# Minibinder edits against Alteromonas YfbV

An arginine on a loop stands out in the otherwise largely helical binding site of the target, the terminus macrodomain insulation protein YfbV from Alteromonas. The starting binder was a 66-residue miniprotein with three helices. All structures and outcomes here are computed predictions, with no experimental confirmation.

Target sequence: MSQSVANIFRDGQAYMNTWPVRKELYAYFPDSRVVATTKFALKVMPPMAVLASAIMINTFGYEYLPQALAIGAFFLSLPMQGLFWLGHRSNQTLPPQLKQWYHNIHAKMSAHGCQISALKSRPHYKELAQLLKVAFEDVDKMFTRNWFQ

Starting binder: QSFFHHFFLYGGFYLFMEILEEAIEEAEKDPDNPFAQAIADGYDDVIPDDDDDKYKRVLKFLGLLP

The predicted pose of the binder on its target:
């Protein structure tokens, strides 16, 4: 059975929706920047592709159809490239330094009573993303003001 | 999943991402540029609003801030 391109895009969409999009993470993880850019492109590029193609045909006529299609295809390709990268990334195993960091965070969150998935011995980037999502979504539930002044 | 496909695919995306981030920085420095402001507004819709105090507590817990 084929591990199809559709599975990669599906995994990319899931990873994109799991990863916390916070500016402070941009310095530590390219994933944050790629997720933000992909979400922007998914919102903006489909209508821009239609608009740019339509304007070109309306202004220059149907002789410019190949150019209009090329511009439209390029705009649509941008969110697809982002989703492909994210899908591939989400299924990669963590390098040793990130694996250790994942284990340390998981232990800390378990000690504070957070509702998290069981520790994975060979975590992938998607498991790290799930852990970070819990950390950022449950900040008030997870911490009191006294701990982190 | 060849090295070529990975490099080729992400080369165009990386350029787009850098241009977008430059446009957002331009919007912060030049409030009179309507195109930069429109791009920045669209980008802000996909990121959370600024809530630095709560966010910094999580980053300190994670070991990413002192």
């Amino acid at each position: 059975m084929s591990q199809s391109v559709a599975n990669i895009f599906r995994d990319g969409q899931a990873y994109m929706n799991t990863w916390p999009v916070r500016k402070e993470l941009y310095a530590y993880f390219p994933d944050s920047r790629v997720v933000a850019t992909t979400k922007f492109a998914l919102k903006v590029m489909p209508p821009m592709a239609v608009l740019a193609s339509a304007i070109m045909i309306n202004t220059f006529g149907y002789e410019y159809l190949p150019q209009a299609l090329a511009i439209g295809a390029f705009f649509l390709s941008l969110p697809m490239q982002g989703l492909f990268w994210l899908g591939h990334r989400s299924n990669q195993t963590l390098p040793p330094q990130l694996k250790q960091w994942y284990h340390n965070i998981h232990a800390k969150m378990s000690a504070h009573g957070c509702q998290i998935s069981a520790l994975k011995s060979r975590p992938h980037y998607k498991e790290l993303a799930q852990l970070l999502k819990v950390a950022f979504e449950d900040v008030d539930k997870m911490f009191t003001r006294n701990w982190f002044q | 999943q060849s090295f070529f496909h990975h490099f080729f695919l992400y080369g165009g995306f990386y350029l787009f991402m850098e241009i977008l981030e430059e446009a957002i920085e331009e919007a912060e420095k030049d409030p009179d540029n309507p195109f930069a402001q429109a791009i920045a507004d669209g980008y802000d819709d996909v990121i959370p609003d600024d809530d630095d105090d709560k966010y910094k507590r999580v980053l300190k817990f994670l070991g990413l801030l002192p």

Each design was made from the incumbent, the best binder up to that point, and compared with it. Edits always refer to the binder.

## Design 1: F13E and F61L

Predicted affinity following F13E and F61L turned out far lower, and the starting binder stayed. Binder F13 in helix 1 had rested on target V34, T37, Q81 and G82, and binder F61 in helix 3 on target K108, M109, H112, M142 and F148. No reliable pose emerged. Putting a charge on the first patch and shrinking the side chain on the second could each have hurt.

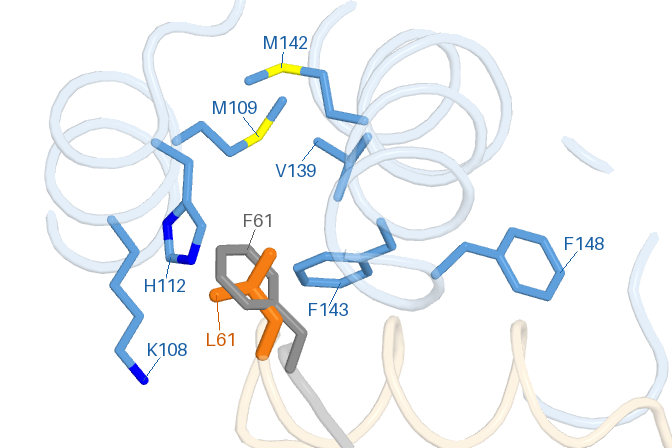
F61L beside target K108, M109, H112, M142 and F148, with the old side chain gray, the new one orange and target residues blue. In every panel, a dashed line is a polar contact in that particular model; the text follows the consensus of the predictions, so the two can differ.

## Design 2: D45S and Y55R

For the D45S and Y55R variant, binding probably persisted about unchanged, and neither edit was kept. In helix 2, serine replaced a salt bridge to target K43 with a hydrogen bond. In helix 3, arginine gave up the tyrosine's contacts with target R22 and F136 but paired with target E24, which may have compensated.

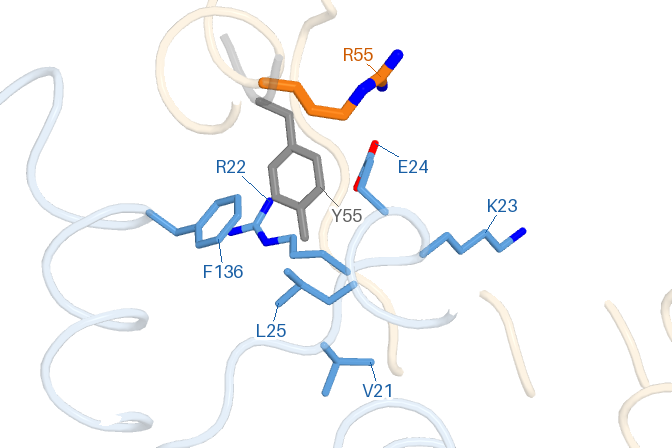
Y55R near target R22, E24 and F136.

## Design 3: V46W and F61N

The V46W and F61N variant was predicted to be less able to bind and was dropped. The tryptophan in helix 2 lost the valine's contact with target K39, and the small, polar asparagine held none of the phenylalanine's partners. The pose shifted, bringing new bonds to target K43 but breaking the hydrogen bond from binder Y43 to target Y26.

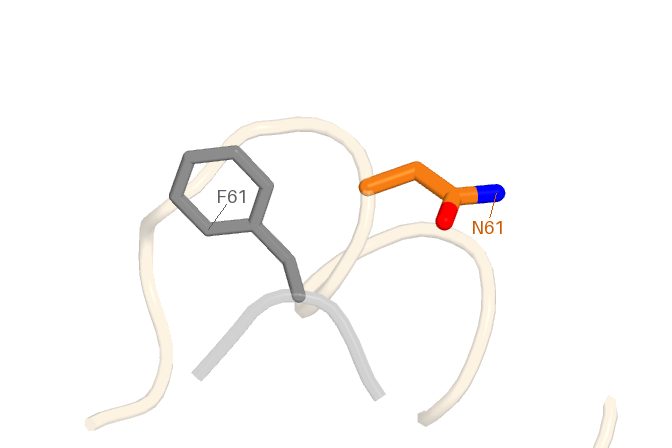
F61N with the old binder laid onto the new pose, where no target residue is near enough to draw.

## Design 4: Y10M and M17E

When Y10M and M17E were introduced into helix 1, modelled binding was weakened, so the incumbent stood. Methionine did not retain the tyrosine's packing on target F84 and W85. Glutamate still touched target R33 and T37 but lost V34, a nonpolar neighbor that a carboxylate would be expected to suit poorly.

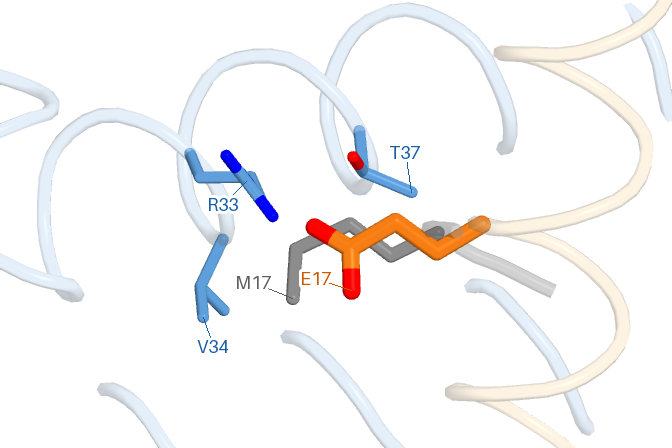
M17E with target R33, V34 and T37.

## Design 5: Y10R and R57I

With Y10R and R57I, the predicted complex seemed about as tightly bound, and the edits were left behind. Position 10 again let go of target F84 and W85, while position 57 in helix 3 lost target F148. Both contacts appeared dispensable, which cast suspicion on M17E in design 4 without isolating it.

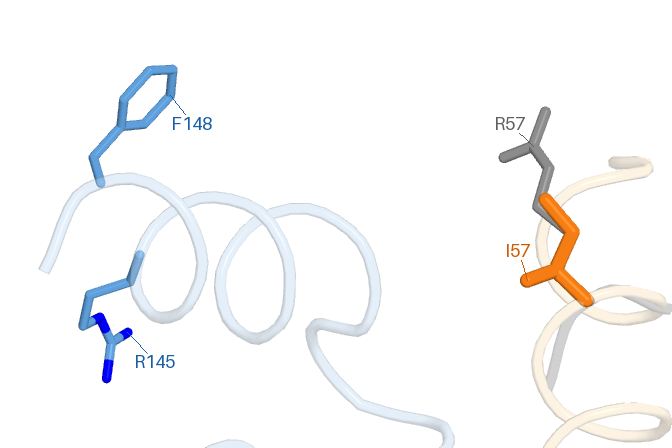
R57I beside target R145 and F148.

## Design 6: Q1I, F13M and V46D

Computed affinity following Q1I, F13M and V46D came out lower, and the incumbent stayed. N-terminal binder Q1 had made no lasting contact. The other edits removed the ring lying on target V34 and G82 and put a charge where valine had met target K39. Without a dependable pose, the cause remained open.

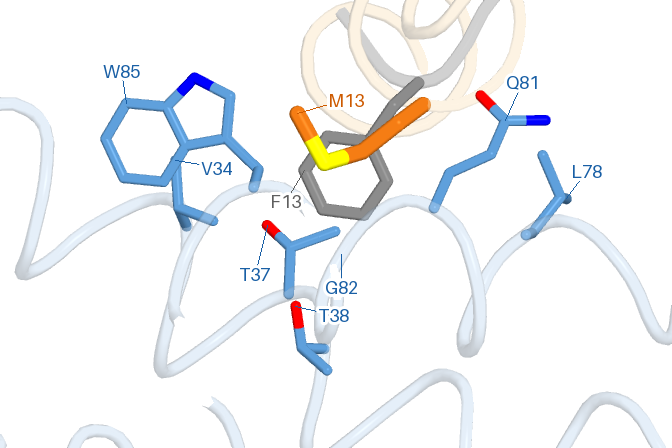
F13M among target V34, T37, Q81 and G82.

## Design 7: F16E and I39Q

For the F16E and I39Q variant, binding probably deteriorated sharply, and both edits were discarded. Binder F16 in helix 1 had filled a largely nonpolar patch of target T37, F40, A41, M45 and L78, whereas binder I39 in helix 2 only grazed target F40. No trustworthy pose formed, and a charge in that greasy patch was the likelier cause.

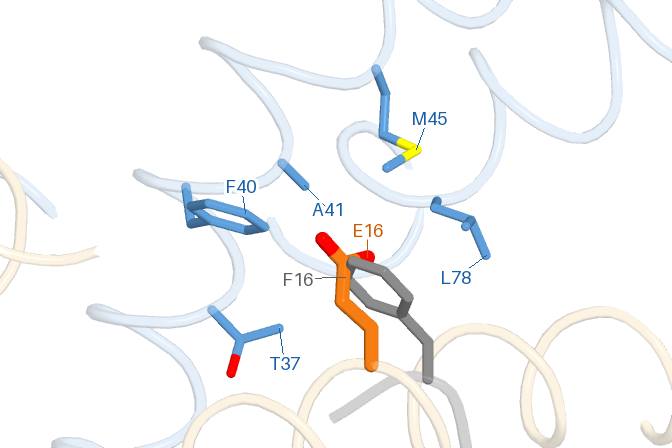
F16E facing target T37, F40, A41, M45 and L78.

## Design 8: F13S and L64V

The F13S and L64V variant was predicted to be much less able to bind and was not adopted. Serine removed most of the bulk at position 13, and valine shortened the C-terminal loop residue that had leaned on target Y28 and W101. The placement became uncertain, plausibly because both edits took away nonpolar surface.

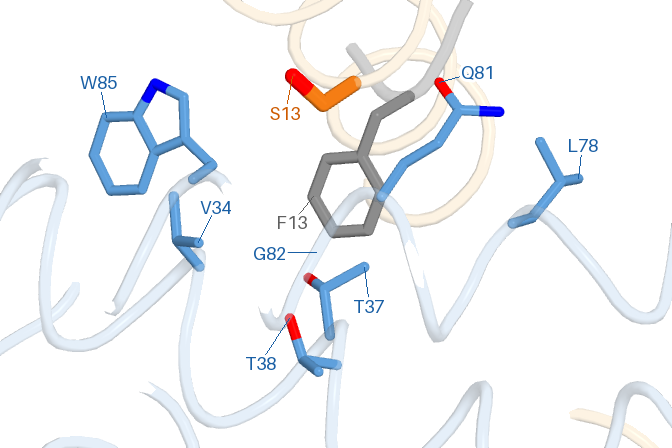
F13S near target V34, T37, Q81 and G82.

## Design 9: Y10W, F13L and M17F

When Y10W, F13L and M17F were introduced, predicted binding was greatly weakened, leaving the incumbent in place. These residues had lined one face of helix 1, meeting target residues from R33 and V34 across to F84 and W85. The replacements were all hydrophobic, yet no credible pose resulted, suggesting that shape mattered as well.

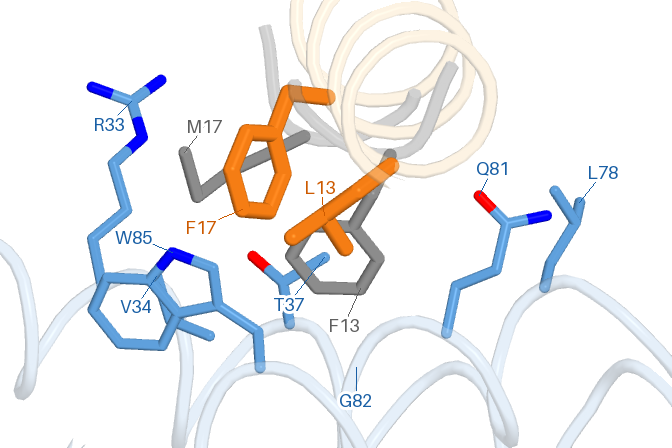
F13L and M17F with target R33, V34, T37, Q81 and G82.

## Design 10: M17L and P48D

With M17L and P48D, the modelled complex seemed more tightly bound, and this became the incumbent. Leucine preserved the methionine's packing on target R33, V34 and T37. In the loop after helix 2, aspartate kept the proline's contacts with target V21 and R22 and added hydrogen bonding to the V21 backbone, including a backbone-to-backbone bond. Unlike proline, it had an amide hydrogen to donate.

Binder D50 and D52 also engaged target R22, and binder Y14 hydrogen-bonded to target W85. The loop offered the more visible explanation, though neither edit was tested alone.

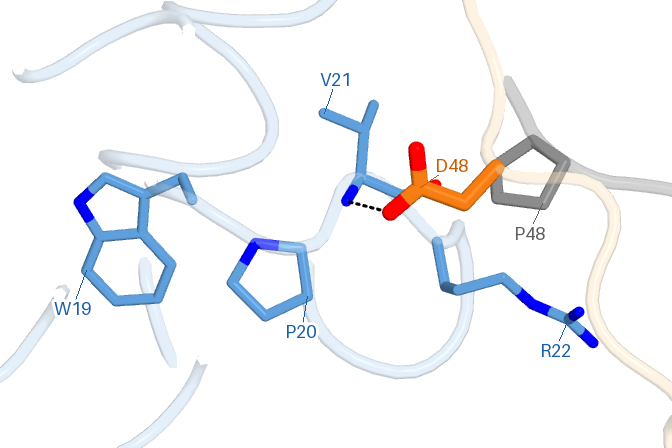
P48D alongside target W19, P20, V21 and R22.

## Design 11: E21T and E28A

Predicted affinity following E21T and E28A turned out lower, and they were set aside. These helix 1 glutamates had formed salt bridges with target R33 and K23, respectively. Threonine managed a hydrogen bond to R33, while alanine lost contact. The binder's loop also shed contacts with target V21 and R22, so the charge pairs may have helped to seat it.

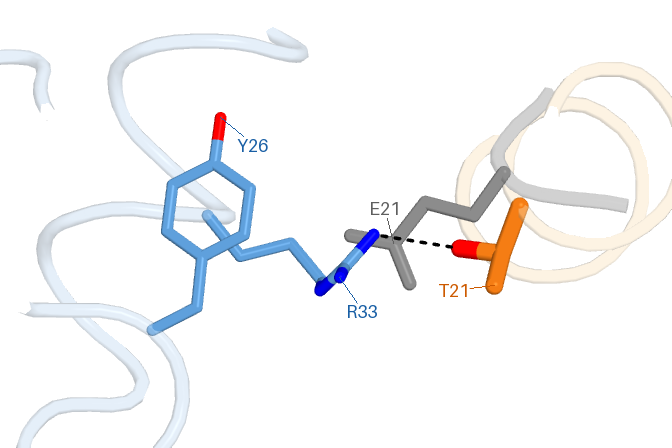
E21T near target Y26 and R33.

## Design 12: L9P, V58T and K60R

For the L9P, V58T and K60R variant, binding probably stayed much the same, and the incumbent held. Proline in helix 1 lost the leucine's contact with target F84, and binder Y14 released target W85, at little apparent cost. In helix 3, threonine sat on target A135 and F136 like the similarly shaped valine, while position 60 had no stable partner before or after.

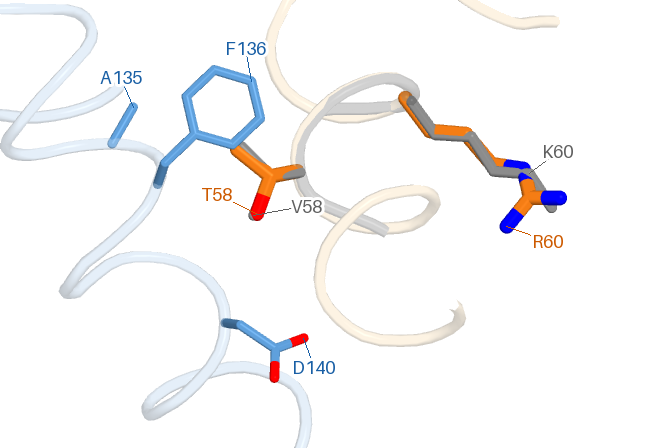
V58T and K60R with target A135, F136 and D140.

## Design 13: F3L, F7H and V58T

The F3L, F7H and V58T variant was predicted to be about as able to bind and was not retained. Neither phenylalanine, early in helix 1, had engaged the target consistently. Leucine only brushed target W85 and R89, histidine found no partner, and threonine again matched the valine's contacts.

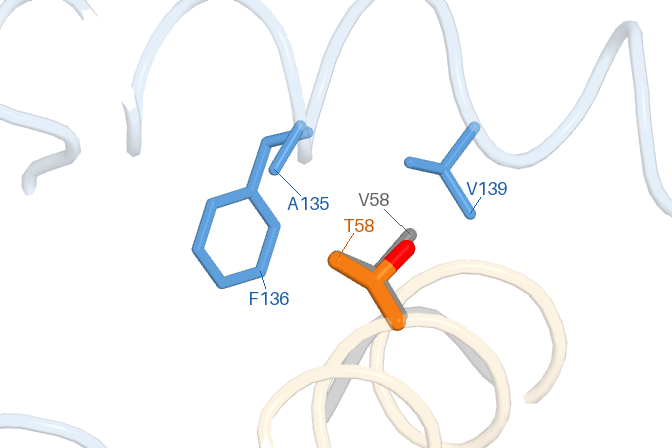
V58T against target A135, F136 and V139.

## Design 14: D51P and V58T

When D51P and V58T were introduced, computed binding was improved, and both were carried forward. Position 51, in the loop before helix 3, made no lasting contact as either residue. Threonine added target V139 to A135 and F136, while binder D48, D50 and D52 lost contacts with target R22.

These contacts did not readily explain the gain. V58T had appeared in two neutral designs, so proline stiffening the loop was a plausible but unproven reason.

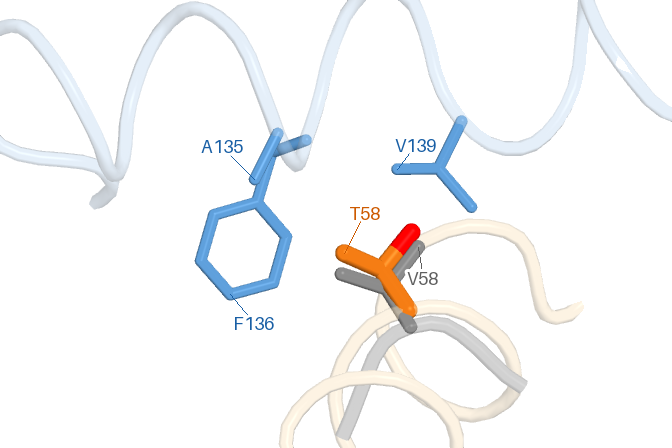
V58T beside target A135, F136 and V139.

## Design 15: D48P and T58V

With D48P and T58V, both reversions, the predicted complex seemed far more loosely bound, and the incumbent stayed. Valine touched the same target residues as threonine. Proline still packed on target V21 but lost the aspartate's hydrogen bonds to V21 and R22. Together with design 10, this pointed toward position 48 as the main cause.

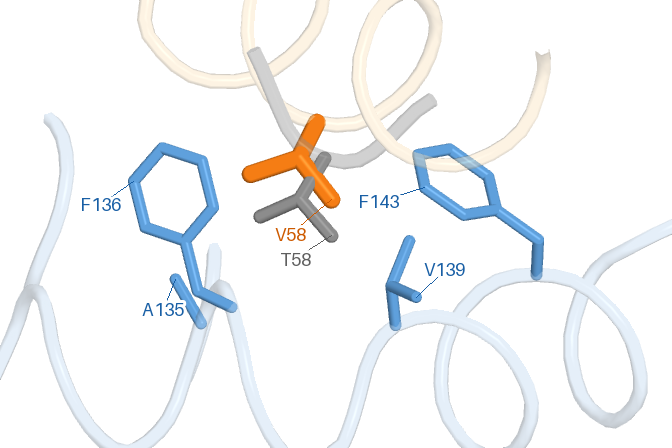
T58V with target A135, F136, V139 and F143.

## Design 16: I39M and Y55T

Modelled affinity following I39M and Y55T was essentially unchanged, and neither was taken up. Methionine skimmed target F40 as isoleucine had. Threonine exchanged the tyrosine's packing on target R22 and F136 for a hydrogen bond to R22 and contact with E24, and binder D48 gained a salt bridge to R22. As in design 2, the ring seemed replaceable.

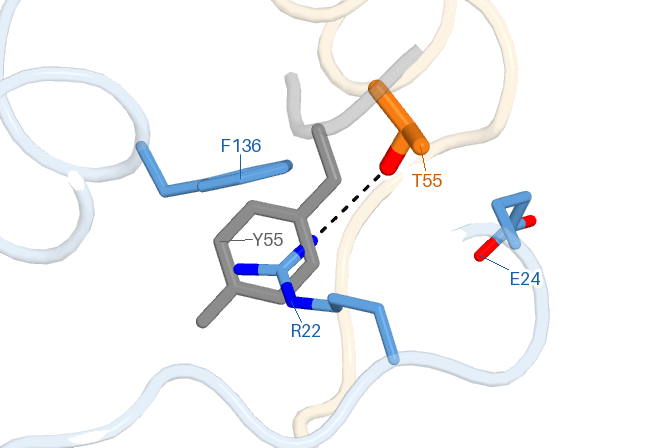
Y55T among target R22, E24 and F136.

## Design 17: L20S, I24L and I39F

For the L20S, I24L and I39F variant, binding probably deteriorated severely, and the edits were dropped. Binder L20 in helix 1 had covered target T37 and F40, but serine scarcely reached T37. Position 24 lost a faint contact with target K23, and the new phenylalanine packed on F40.

Binder Y43 switched its hydrogen bond from target Y26 to T37, and binder D48 lost contacts with target V21. Removing the leucine and adding a ring nearby may have rearranged the interface unfavorably.

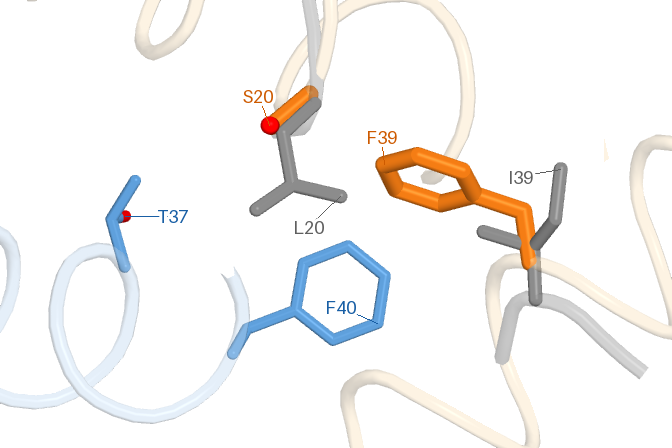
L20S and I39F by target T37 and F40.

## Design 18: F4L, K29R and Y55V

The F4L, K29R and Y55V variant was predicted to be better able to bind and became the incumbent. Positions 4 and 29 in helix 1 had no stable target contact before or after. Valine kept the tyrosine's partners, target R22 and F136, and added E24.

Binder D50 and D52 re-engaged target R22, although D52 also neared the like-charged target E24 and helix 3 lost some packing on target F136 and D140. A compact nonpolar side chain may have let the loop settle, but Y55V was not isolated.

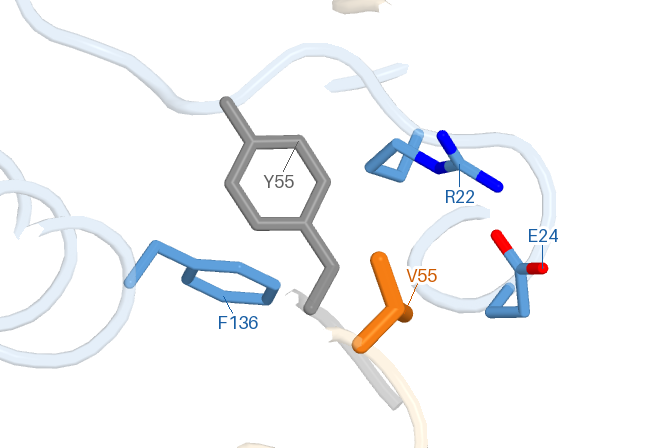
Y55V against target R22, E24 and F136.

## Design 19: E26Q and G42I

When E26Q and G42I were introduced, predicted binding was left essentially unchanged, and the incumbent remained. Position 26 in helix 1 stayed out of contact. In helix 2, isoleucine traded the glycine's backbone hydrogen bond to target K43 for packing on target F40 and V44, while binder Y14 released target W85. Gains and losses apparently balanced.

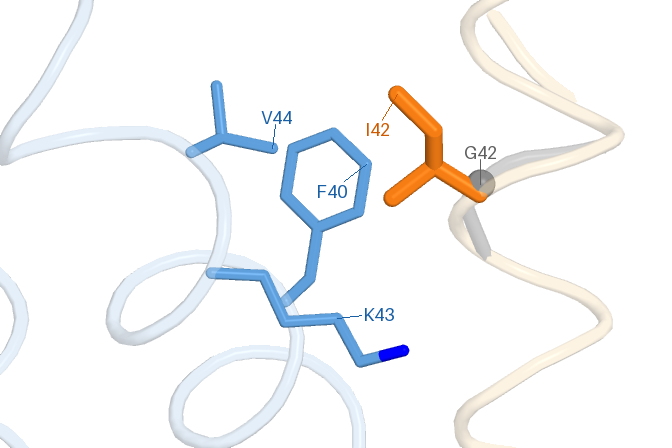
G42I with target F40, K43 and V44.

## Final binder

Design 18 was the best overall, carrying F4L, M17L, K29R, P48D, D51P, Y55V and V58T. Its interface was confidently modelled, and it was predicted to bind far better than the starting binder.

Final sequence: QSFLHHFFLYGGFYLFLEILEEAIEEAERDPDNPFAQAIADGYDDVIDDDPDDKVKRTLKFLGLLP

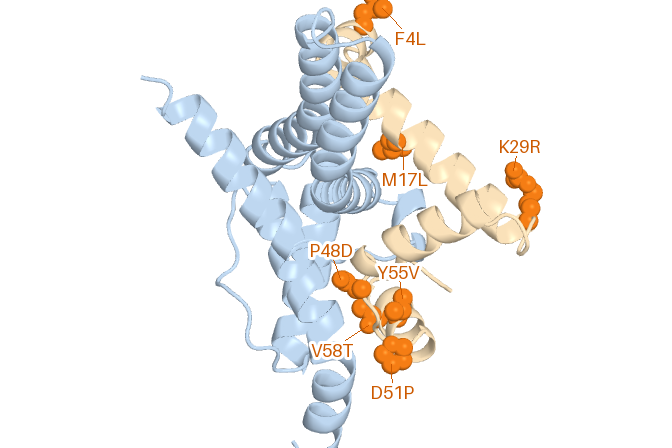
The final complex, with the target pale blue, the binder pale orange and side chains that differ from the start as orange spheres.

## What the target wants from a binder

Although every design combined edits, the predictions favored a consistent pattern. On binder helix 1, they favored phenylalanine at 13 and 16 and leucine at 17 and 20, covering the patch around target V34, T37, F40 and L78. Glutamates at 21 and 28 paired with target R33 and K23, and Y43 in helix 2 hydrogen-bonded to target Y26.

In the binder's loop, they favored aspartate at 48, bonding to the backbone of target V21, with further acidic residues near target R22 and possibly proline at 51. On helix 3, compact side chains at 55 and 58 suited the surface around target F136. Binder F61 met target M109 and M142, and binder L62 and L64 met target W101.

The changes to avoid were those seen in designs predicted to bind worse: replacing F13 or F61, putting charge at 16 or 17, shrinking L20, removing both helix 1 salt bridges and restoring proline at 48. Binder positions 9, 10 and 57 appeared more forgiving.